User: The target is a tRNA methyltransferase from Vulcanibacillus modesticaldus, possibly only one domain of it, and the starting binder is a nanobody.
Target sequence: MNSKLNPITRKFVNQRINTITPAELINLANQYHIPLSIEEAVNIIRILRKEKINIANKHQIMRLIKKIEKVVPPKTFKKIINLLKQF
Starting binder sequence: QVQLQESGGGSVQAGGSLKLSCAASGRTFSRYIIGWFRQAPGQDREFVATINSRGDADYADSVKGRFTISRDNAKNTGYLQMNSLKPEDTAVYYCAALPTSLVFLPNPRVYWGQGTQVTVSS

Folding the sequences together gives this model.
Amino acid sequence: MNSKLNPITRKFVNQRINTITPAELINLANQYHIPLSIEEAVNIIRILRKEKINIANKHQIMRLIKKIEKVVPPKTFKKIINLLKQF
Amino acid sequence: QVQLQESGGGSVQAGGSLKLSCAASGRTFSRYIIGWFRQAPGQDREFVATINSRGDADYADSVKGRFTISRDNAKNTGYLQMNSLKPEDTAVYYCAALPTSLVFLPNPRVYWGQGTQVTVSS
């Protein structure tokens, strides 16, 4: 949790999360064996684009995760959470 | 593995311009987020700019409107155009790269160039 995102790495992660497209999200998710429909990816990105994201803001991230839970199937959400725990 | 080499640094008077280049080899440049950072003596490395593979750029507030990051994926080269230079821009400038597919790993590897000195005199 606190082990990984030094200030330099955080700038790259923030750049990626604030610019990732639905197509890129689908490709990324497939690499981790989490298939997303086009509709699911679009809904996730719509959530992410409503505000500028700082990955170090834990309250912002938790709020975003709760919103994403509402737009994907429960099995998909469990896979997303399990993947995020590895990071 | 990607290897990065900066060039284009030097000395200029305040108000002048410099264009830095970051040549990449070893891996496909287009798969990387590219960043420029700088470090003045006695300070931590400071963010300057990032650009993704599609050209979406982000800047530190201190350089907005004066610096422009760009990239030419066909030439495997990134650029930092620095205009209206100030003495406080004096630093070693580093090119950095991080693979887009690896950015979310717990300990992603950032690849760094060796740095190029920029000195702005009053």
How does the binder sit, and how far can I trust the answer?

Model: Structures and outcomes here both come from a computational model judging predicted interfaces; nothing has been measured. Residues are numbered sequentially along each chain.

In the model, the nanobody lies mainly against target helices. The target's Phe12 and Arg16 form the centre, touched by the binder's Ile33 in CDR1 and Val103 in CDR3. Phe104 packs on Val13, Arg16 and Leu28, while Leu105 and Pro106 reach Phe87. In CDR2, Thr50 and Asn52 meet Gln15, Asn52 also hydrogen-bonds to Thr19, and Arg54 forms a salt bridge with Glu24. Framework residues Phe37, Arg45 and Trp112 rest against Ile8.

User: Take Thr100Ile, in CDR3 near the target's Arg16. What does it do to target engagement?

Model: Probably no real change in engagement, so the starting design remains the best design so far. Thr100 only grazes Arg16, whereas Ile100 packs against it, and the binder's Leu105 also gains contact with Tyr32. The added greasy surface seems to bring little net benefit.

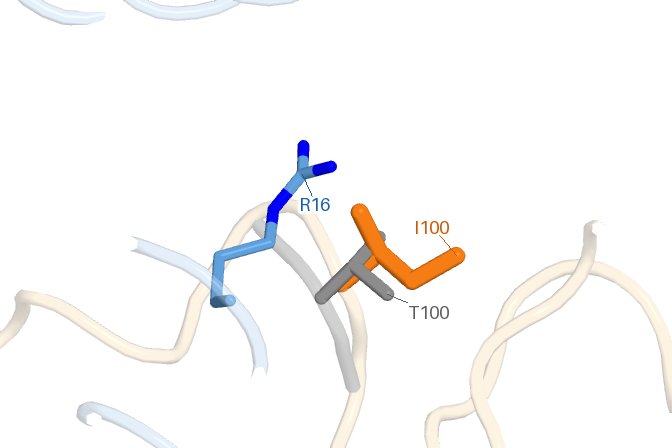
Thr100Ile, with the old side chain in gray, the new one in orange and the target's Arg16 in blue. Dashes in these pictures mark polar contacts in a single prediction; the text follows the consensus of the predictions, so the two can differ.

User: Next is Val103Glu, also in CDR3, against Phe12, Val13 and Arg16. How does it affect binding strength?

Model: Binding strength is predicted to decrease, and the replacement is dropped. Val103 packs on all three target residues; the model cannot place Glu103 reliably. A likely reason is that a charged side chain sits poorly beside Phe12 and Val13, even with Arg16 nearby.

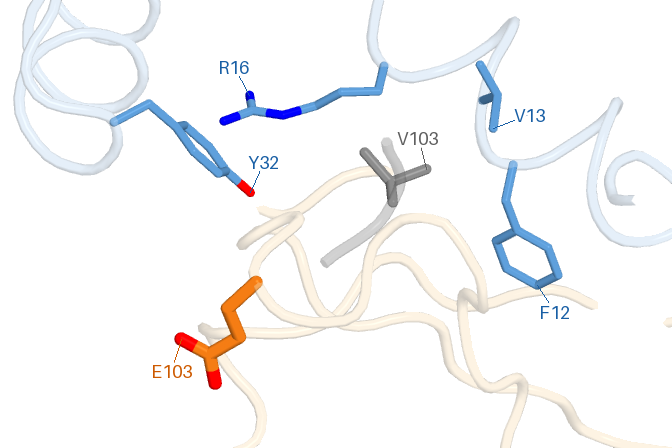
Val103Glu laid onto the earlier design's pose, near the target's Phe12, Val13, Arg16 and Tyr32.

User: Were the binder to carry Arg54Ala, in CDR2 beside Glu24, how would it fare against the best design so far?

Model: Likely worse, so Arg54 stays. Its side chain hydrogen-bonds to the backbone of the target's Thr19 and forms a salt bridge with Glu24. Alanine has no charge or polar group to do either, which probably explains the predicted loss.

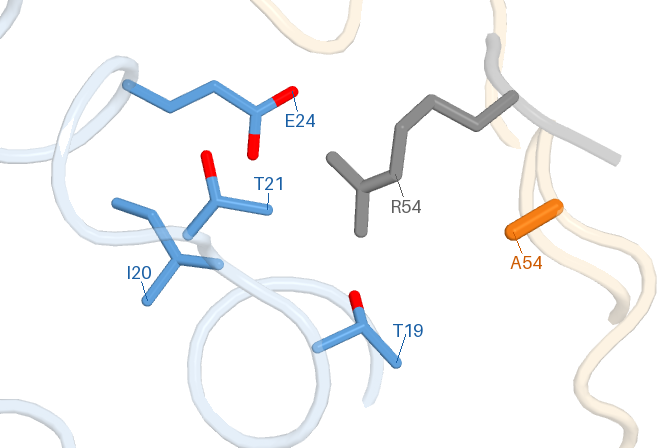
Arg54Ala beside the target's Thr19, Ile20, Thr21 and Glu24.

User: Consider Pro106Phe, in CDR3 against the target's Phe87. What is the consequence for engagement?

Model: Probably weaker engagement, and Pro106 is kept. Proline packs on Phe87, but the position of Phe106 is uncertain in the model. Two aromatic rings can pack well together, so the contacts alone don't explain this result; the larger side chain may simply fit badly.

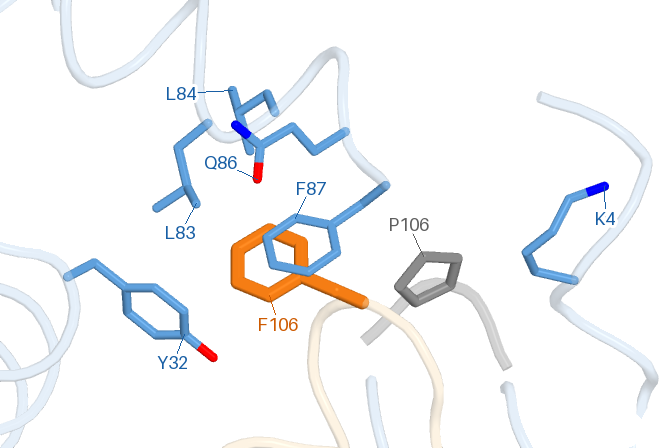
Pro106Phe laid onto the earlier design's pose, near the target's Lys4, Tyr32, Leu83, Leu84, Gln86 and Phe87.

User: What about Leu105Ser, one position earlier and also facing Phe87? What is its impact on binding strength?

Model: Binding strength is predicted to increase, and Ser105 is carried forward. Leu105 packs on Phe87, while Ser105 makes no steady contact with the target. Elsewhere, Ile33 now packs on Gln15, Thr50 hydrogen-bonds to it, and Phe104 reaches Ile17. The leucine contact appears dispensable, perhaps because a small polar residue suits this spot better.

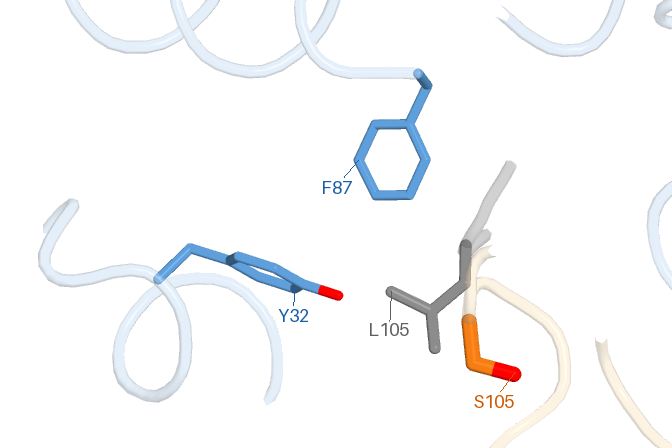
Leu105Ser near the target's Tyr32 and Phe87.

User: With Ser105 in place, how would Arg54Gly in CDR2 compare with the best design so far?

Model: Likely much worse, so it is not kept. Arg54 again provides the hydrogen bond to Thr19's backbone and the salt bridge with Glu24, and the model has no dependable placement for Gly54. Like alanine, glycine cannot replace the charged side chain, which is the probable reason.

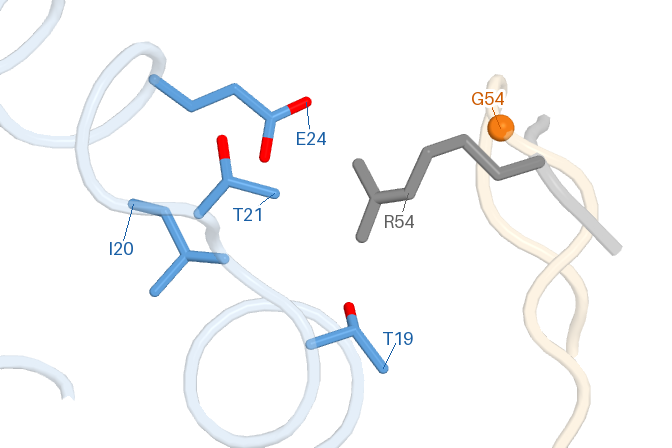
Arg54Gly beside the target's Thr19, Ile20, Thr21 and Glu24.

User: Now three CDR3 replacements together: Thr100Ala, Leu102Ala and Phe104Met. What happens to engagement?

Model: Engagement is probably weaker, and none of the three is adopted. Ala100 still packs on Arg16, and residue 102 has no steady target contact before or after. Phe104 packs on Val13, Arg16, Ile17 and Leu28; Met104 keeps only Leu28 and moves to Tyr32, Leu83 and Phe87. Ile33, Thr50 and Asn52 also lose contacts with Gln15. That shift away from the centre may be the cause, but the round can't say which replacement drives it.

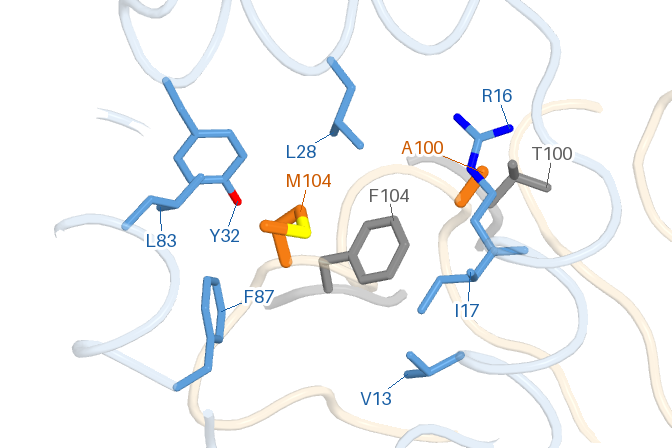
Phe104Met and Thr100Ala near the target's Val13, Arg16, Ile17, Leu28, Tyr32, Leu83 and Phe87.

User: Try Thr50Glu, in CDR2 against Gln15. How does binding strength respond?

Model: Binding strength is predicted to fall sharply, so Thr50 stays. Threonine packs on Gln15 and hydrogen-bonds to it, but Glu50 has no trustworthy position. Glutamate could also hydrogen-bond in principle, so its greater size or its charge is the likelier problem.

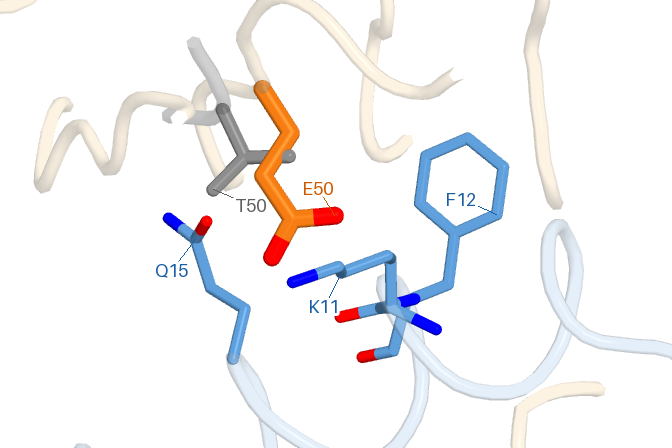
Thr50Glu near the target's Lys11, Phe12 and Gln15.

User: And Ile33Arg, in CDR1 at the centre of the interface? How would that design fare?

Model: Likely far worse than the best design so far, which keeps Ile33. The isoleucine packs on Phe12, Gln15 and Arg16, while the model is unsure where Arg33 goes. A long, positive side chain probably clashes in character with both greasy Phe12 and positive Arg16.

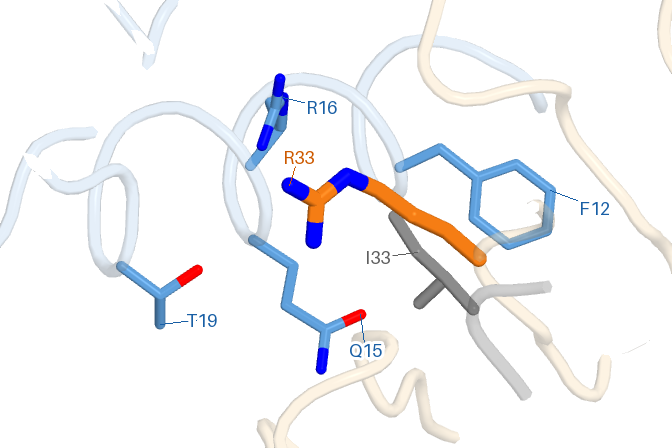
Ile33Arg near the target's Phe12, Gln15, Arg16 and Thr19.

User: Gly35Asp is also in CDR1, close to Phe12. What would it do to engagement?

Model: Engagement is probably much weaker, and Gly35 is retained. Glycine makes only slight contact with Phe12, and Asp35 cannot be placed with confidence. The likely trouble is bulk and charge arriving beside an aromatic ring.

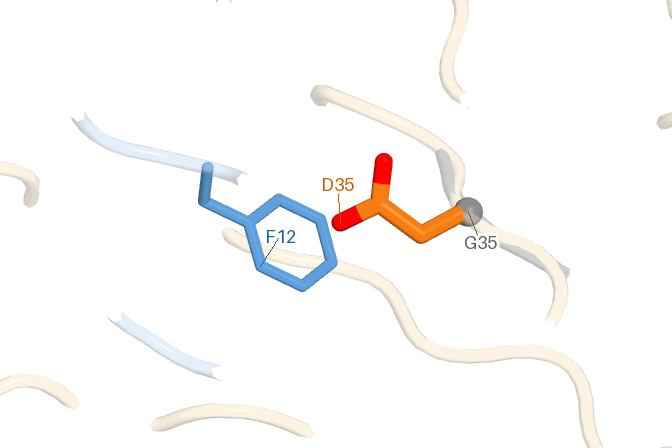
Gly35Asp laid onto the earlier design's pose, near the target's Phe12.

User: Here is another CDR3 set: Leu98Pro, Thr100Ala and Phe104Met. What is the impact on binding strength?

Model: Binding strength is predicted to decrease, and the set is discarded. Pro98 still packs on Phe12, as Leu98 does. Ala100 trades side-chain packing on Arg16 for a backbone hydrogen bond to it. Met104 keeps Leu28 but leaves Val13, Arg16 and Ile17 for Tyr32 and Phe87, and Ile33 and Thr50 lose contacts with Gln15. The weaker grip on the centre may matter, though the replacements can't be separated here.

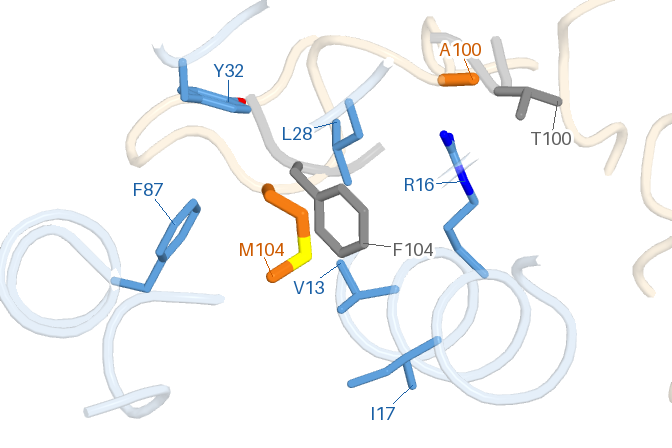
Phe104Met and Thr100Ala near the target's Val13, Arg16, Ile17, Leu28, Tyr32 and Phe87.

User: Were the binder to carry Asp58Phe, in CDR2 beside Lys52, how would it compare?

Model: Likely better than the best design so far, so Phe58 joins Ser105. Asp58 has a salt bridge with Lys52. Phe58 gives that up but packs on Gln15, Asn18, Thr19 and Lys52. The broad contact of a large aromatic side chain plausibly outweighs the single charge pair.

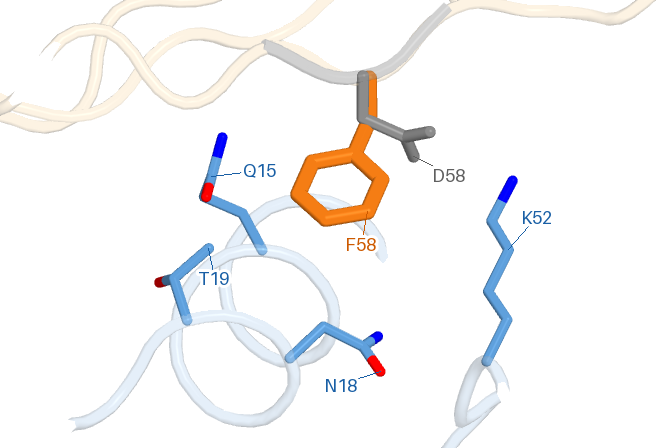
Asp58Phe near the target's Gln15, Asn18, Thr19 and Lys52.

User: Leu98Pro on its own, in CDR3 against Phe12: what is the consequence for engagement?

Model: Probably weaker engagement, so Leu98 stays. Both residues pack on Phe12, and Thr50 even gains contact with it. The contacts therefore don't explain the loss; proline's rigidity may disturb the loop.

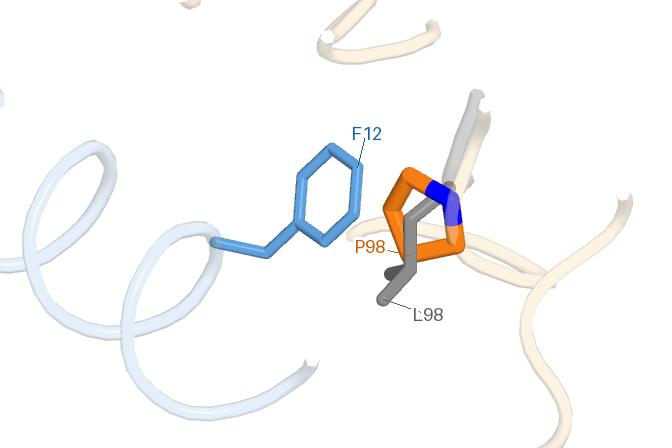
Leu98Pro beside the target's Phe12.

User: Gly35Arg puts a different side chain at that CDR1 position. How does binding strength change?

Model: Binding strength is predicted to drop steeply, and glycine is kept again. Its slight touch on Phe12 gives way to an arginine the model can't position securely. Aspartate and arginine carry opposite charges yet both do badly, so lack of room is a reasonable inference.

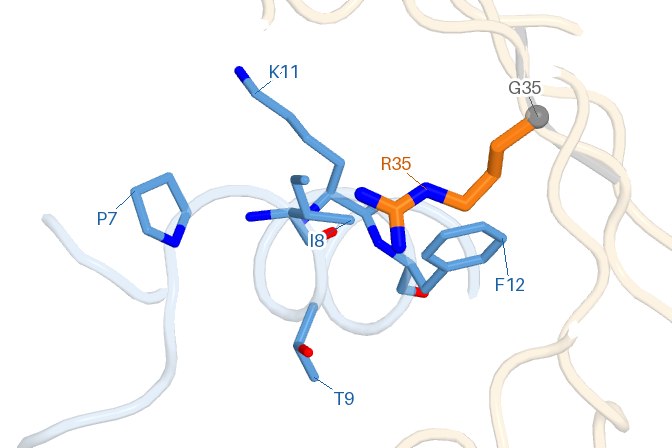
Gly35Arg laid onto the earlier design's pose, near the target's Pro7, Ile8, Thr9, Lys11 and Phe12.

User: How would Phe104Trp, in CDR3, fare against the best design so far?

Model: Likely worse, so Phe104 remains for now. Both side chains pack on Val13, Arg16, Ile17 and Leu28, so the listed contacts give no explanation. Tryptophan's extra bulk may fit less comfortably.

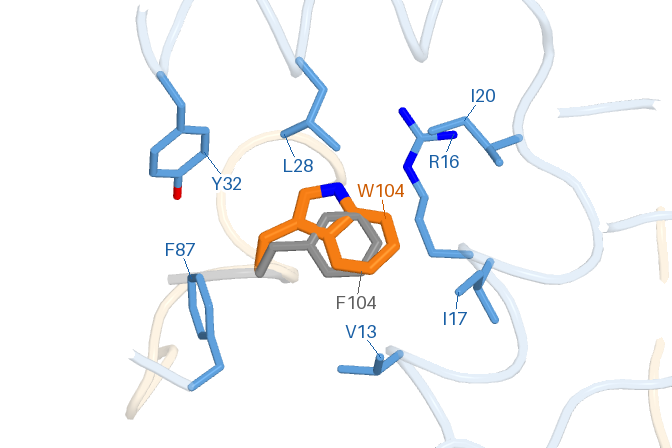
Phe104Trp near the target's Val13, Arg16, Ile17, Ile20, Leu28, Tyr32 and Phe87.

User: Next, Pro99Arg, Phe104Met and Val110Ile together, all in CDR3. What happens to engagement?

Model: Engagement is probably stronger, and all three are carried forward with Ser105 and Phe58. Residue 99 has no steady target contact either way. Met104 keeps all four of Phe104's contacts: Val13, Arg16, Ile17 and Leu28. Val110 packs on Phe12, while Ile110 also reaches Ile8 and Thr9, and Pro106 regains Phe87. Ile110's extra greasy surface may help, but the gain belongs to the set.

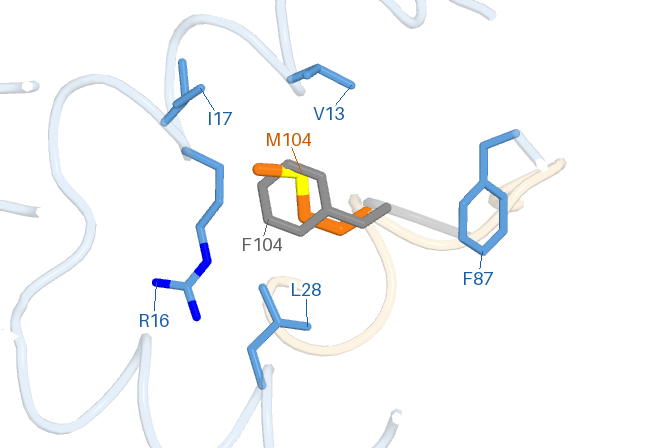
Phe104Met near the target's Val13, Arg16, Ile17, Leu28 and Phe87.

User: Ile33Val is a smaller change at the centre, in CDR1. What is its impact on binding strength?

Model: Binding strength is predicted to decrease greatly, so Ile33 stays. Val33 still packs on Phe12 but loses Gln15, and Pro106 loses Phe87. Valine's shorter side chain probably fills the spot less well, though so large a drop is more than these contacts explain.

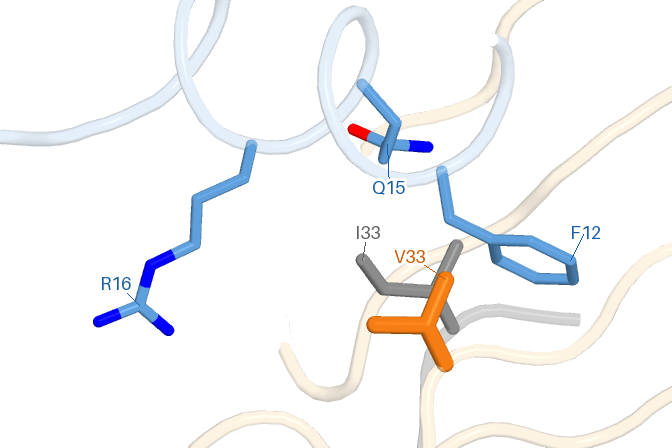
Ile33Val near the target's Phe12, Gln15 and Arg16.

User: Were the binder to carry Thr100Ala, Leu102Ala and Arg109Lys, all in CDR3, how would it fare?

Model: Likely worse than the best design so far, so none is taken up. Ala100 still packs on Arg16, and residues 102 and 109 have no steady target contact before or after. Met104 gains Tyr32 and Phe87 but loses Val13, while Val103 loses Phe12. Weaker packing at the centre may contribute, but no single replacement can be blamed.

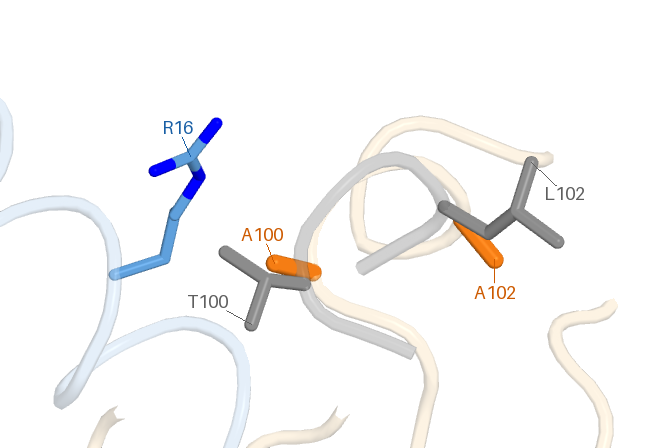
Thr100Ala and Leu102Ala near the target's Arg16.

User: Which design is the best overall?

Model: It is the one carrying Asp58Phe, Pro99Arg, Phe104Met, Leu105Ser and Val110Ile. It is predicted to bind much more strongly than the starting design, with moderate confidence in the modelled interface.
Final binder sequence: QVQLQESGGGSVQAGGSLKLSCAASGRTFSRYIIGWFRQAPGQDREFVATINSRGDAFYADSVKGRFTISRDNAKNTGYLQMNSLKPEDTAVYYCAALRTSLVMSPNPRIYWGQGTQVTVSS

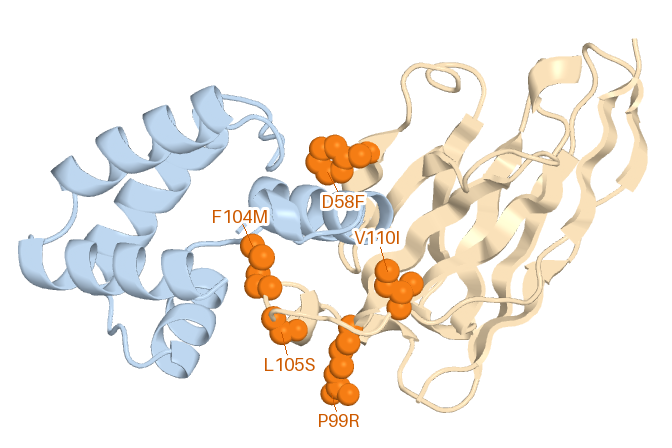
The whole final complex, with the target in pale blue, the binder in pale orange and the side chains that differ from the start as orange spheres.

User: So what does this target want from a binder?

Model: The predictions favor a greasy, closely fitted centre over the target's Phe12, Val13 and Arg16. Position 33 wants isoleucine: even valine is predicted to cost a great deal, and arginine does too. Position 103 favors valine over glutamate, and position 35 favors glycine over either charged residue tried. Leu98 is preferred to proline.

Around Gln15, Thr19 and Glu24, polar contacts matter more. Thr50 suits Gln15 better than glutamate does. Arg54 should keep its positive, hydrogen-bonding side chain, since both alanine and glycine are predicted to weaken binding. Nearby, position 58 gains from a large aromatic that spreads over Gln15, Asn18, Thr19 and Lys52.

At position 104, the predictions favor phenylalanine over tryptophan. Methionine appears in both winning and losing sets, so its own effect is unsettled, as are those of Arg99 and Ile110. Thr100Ala appears only in weaker sets but is never tested alone, while isoleucine there changes little.

Near Phe87, more grease is not automatically better: serine beats leucine at 105, and proline beats phenylalanine at 106. The main things to avoid are charge or bulk forced against Phe12, and swapping contacts at the centre for new ones at the edge.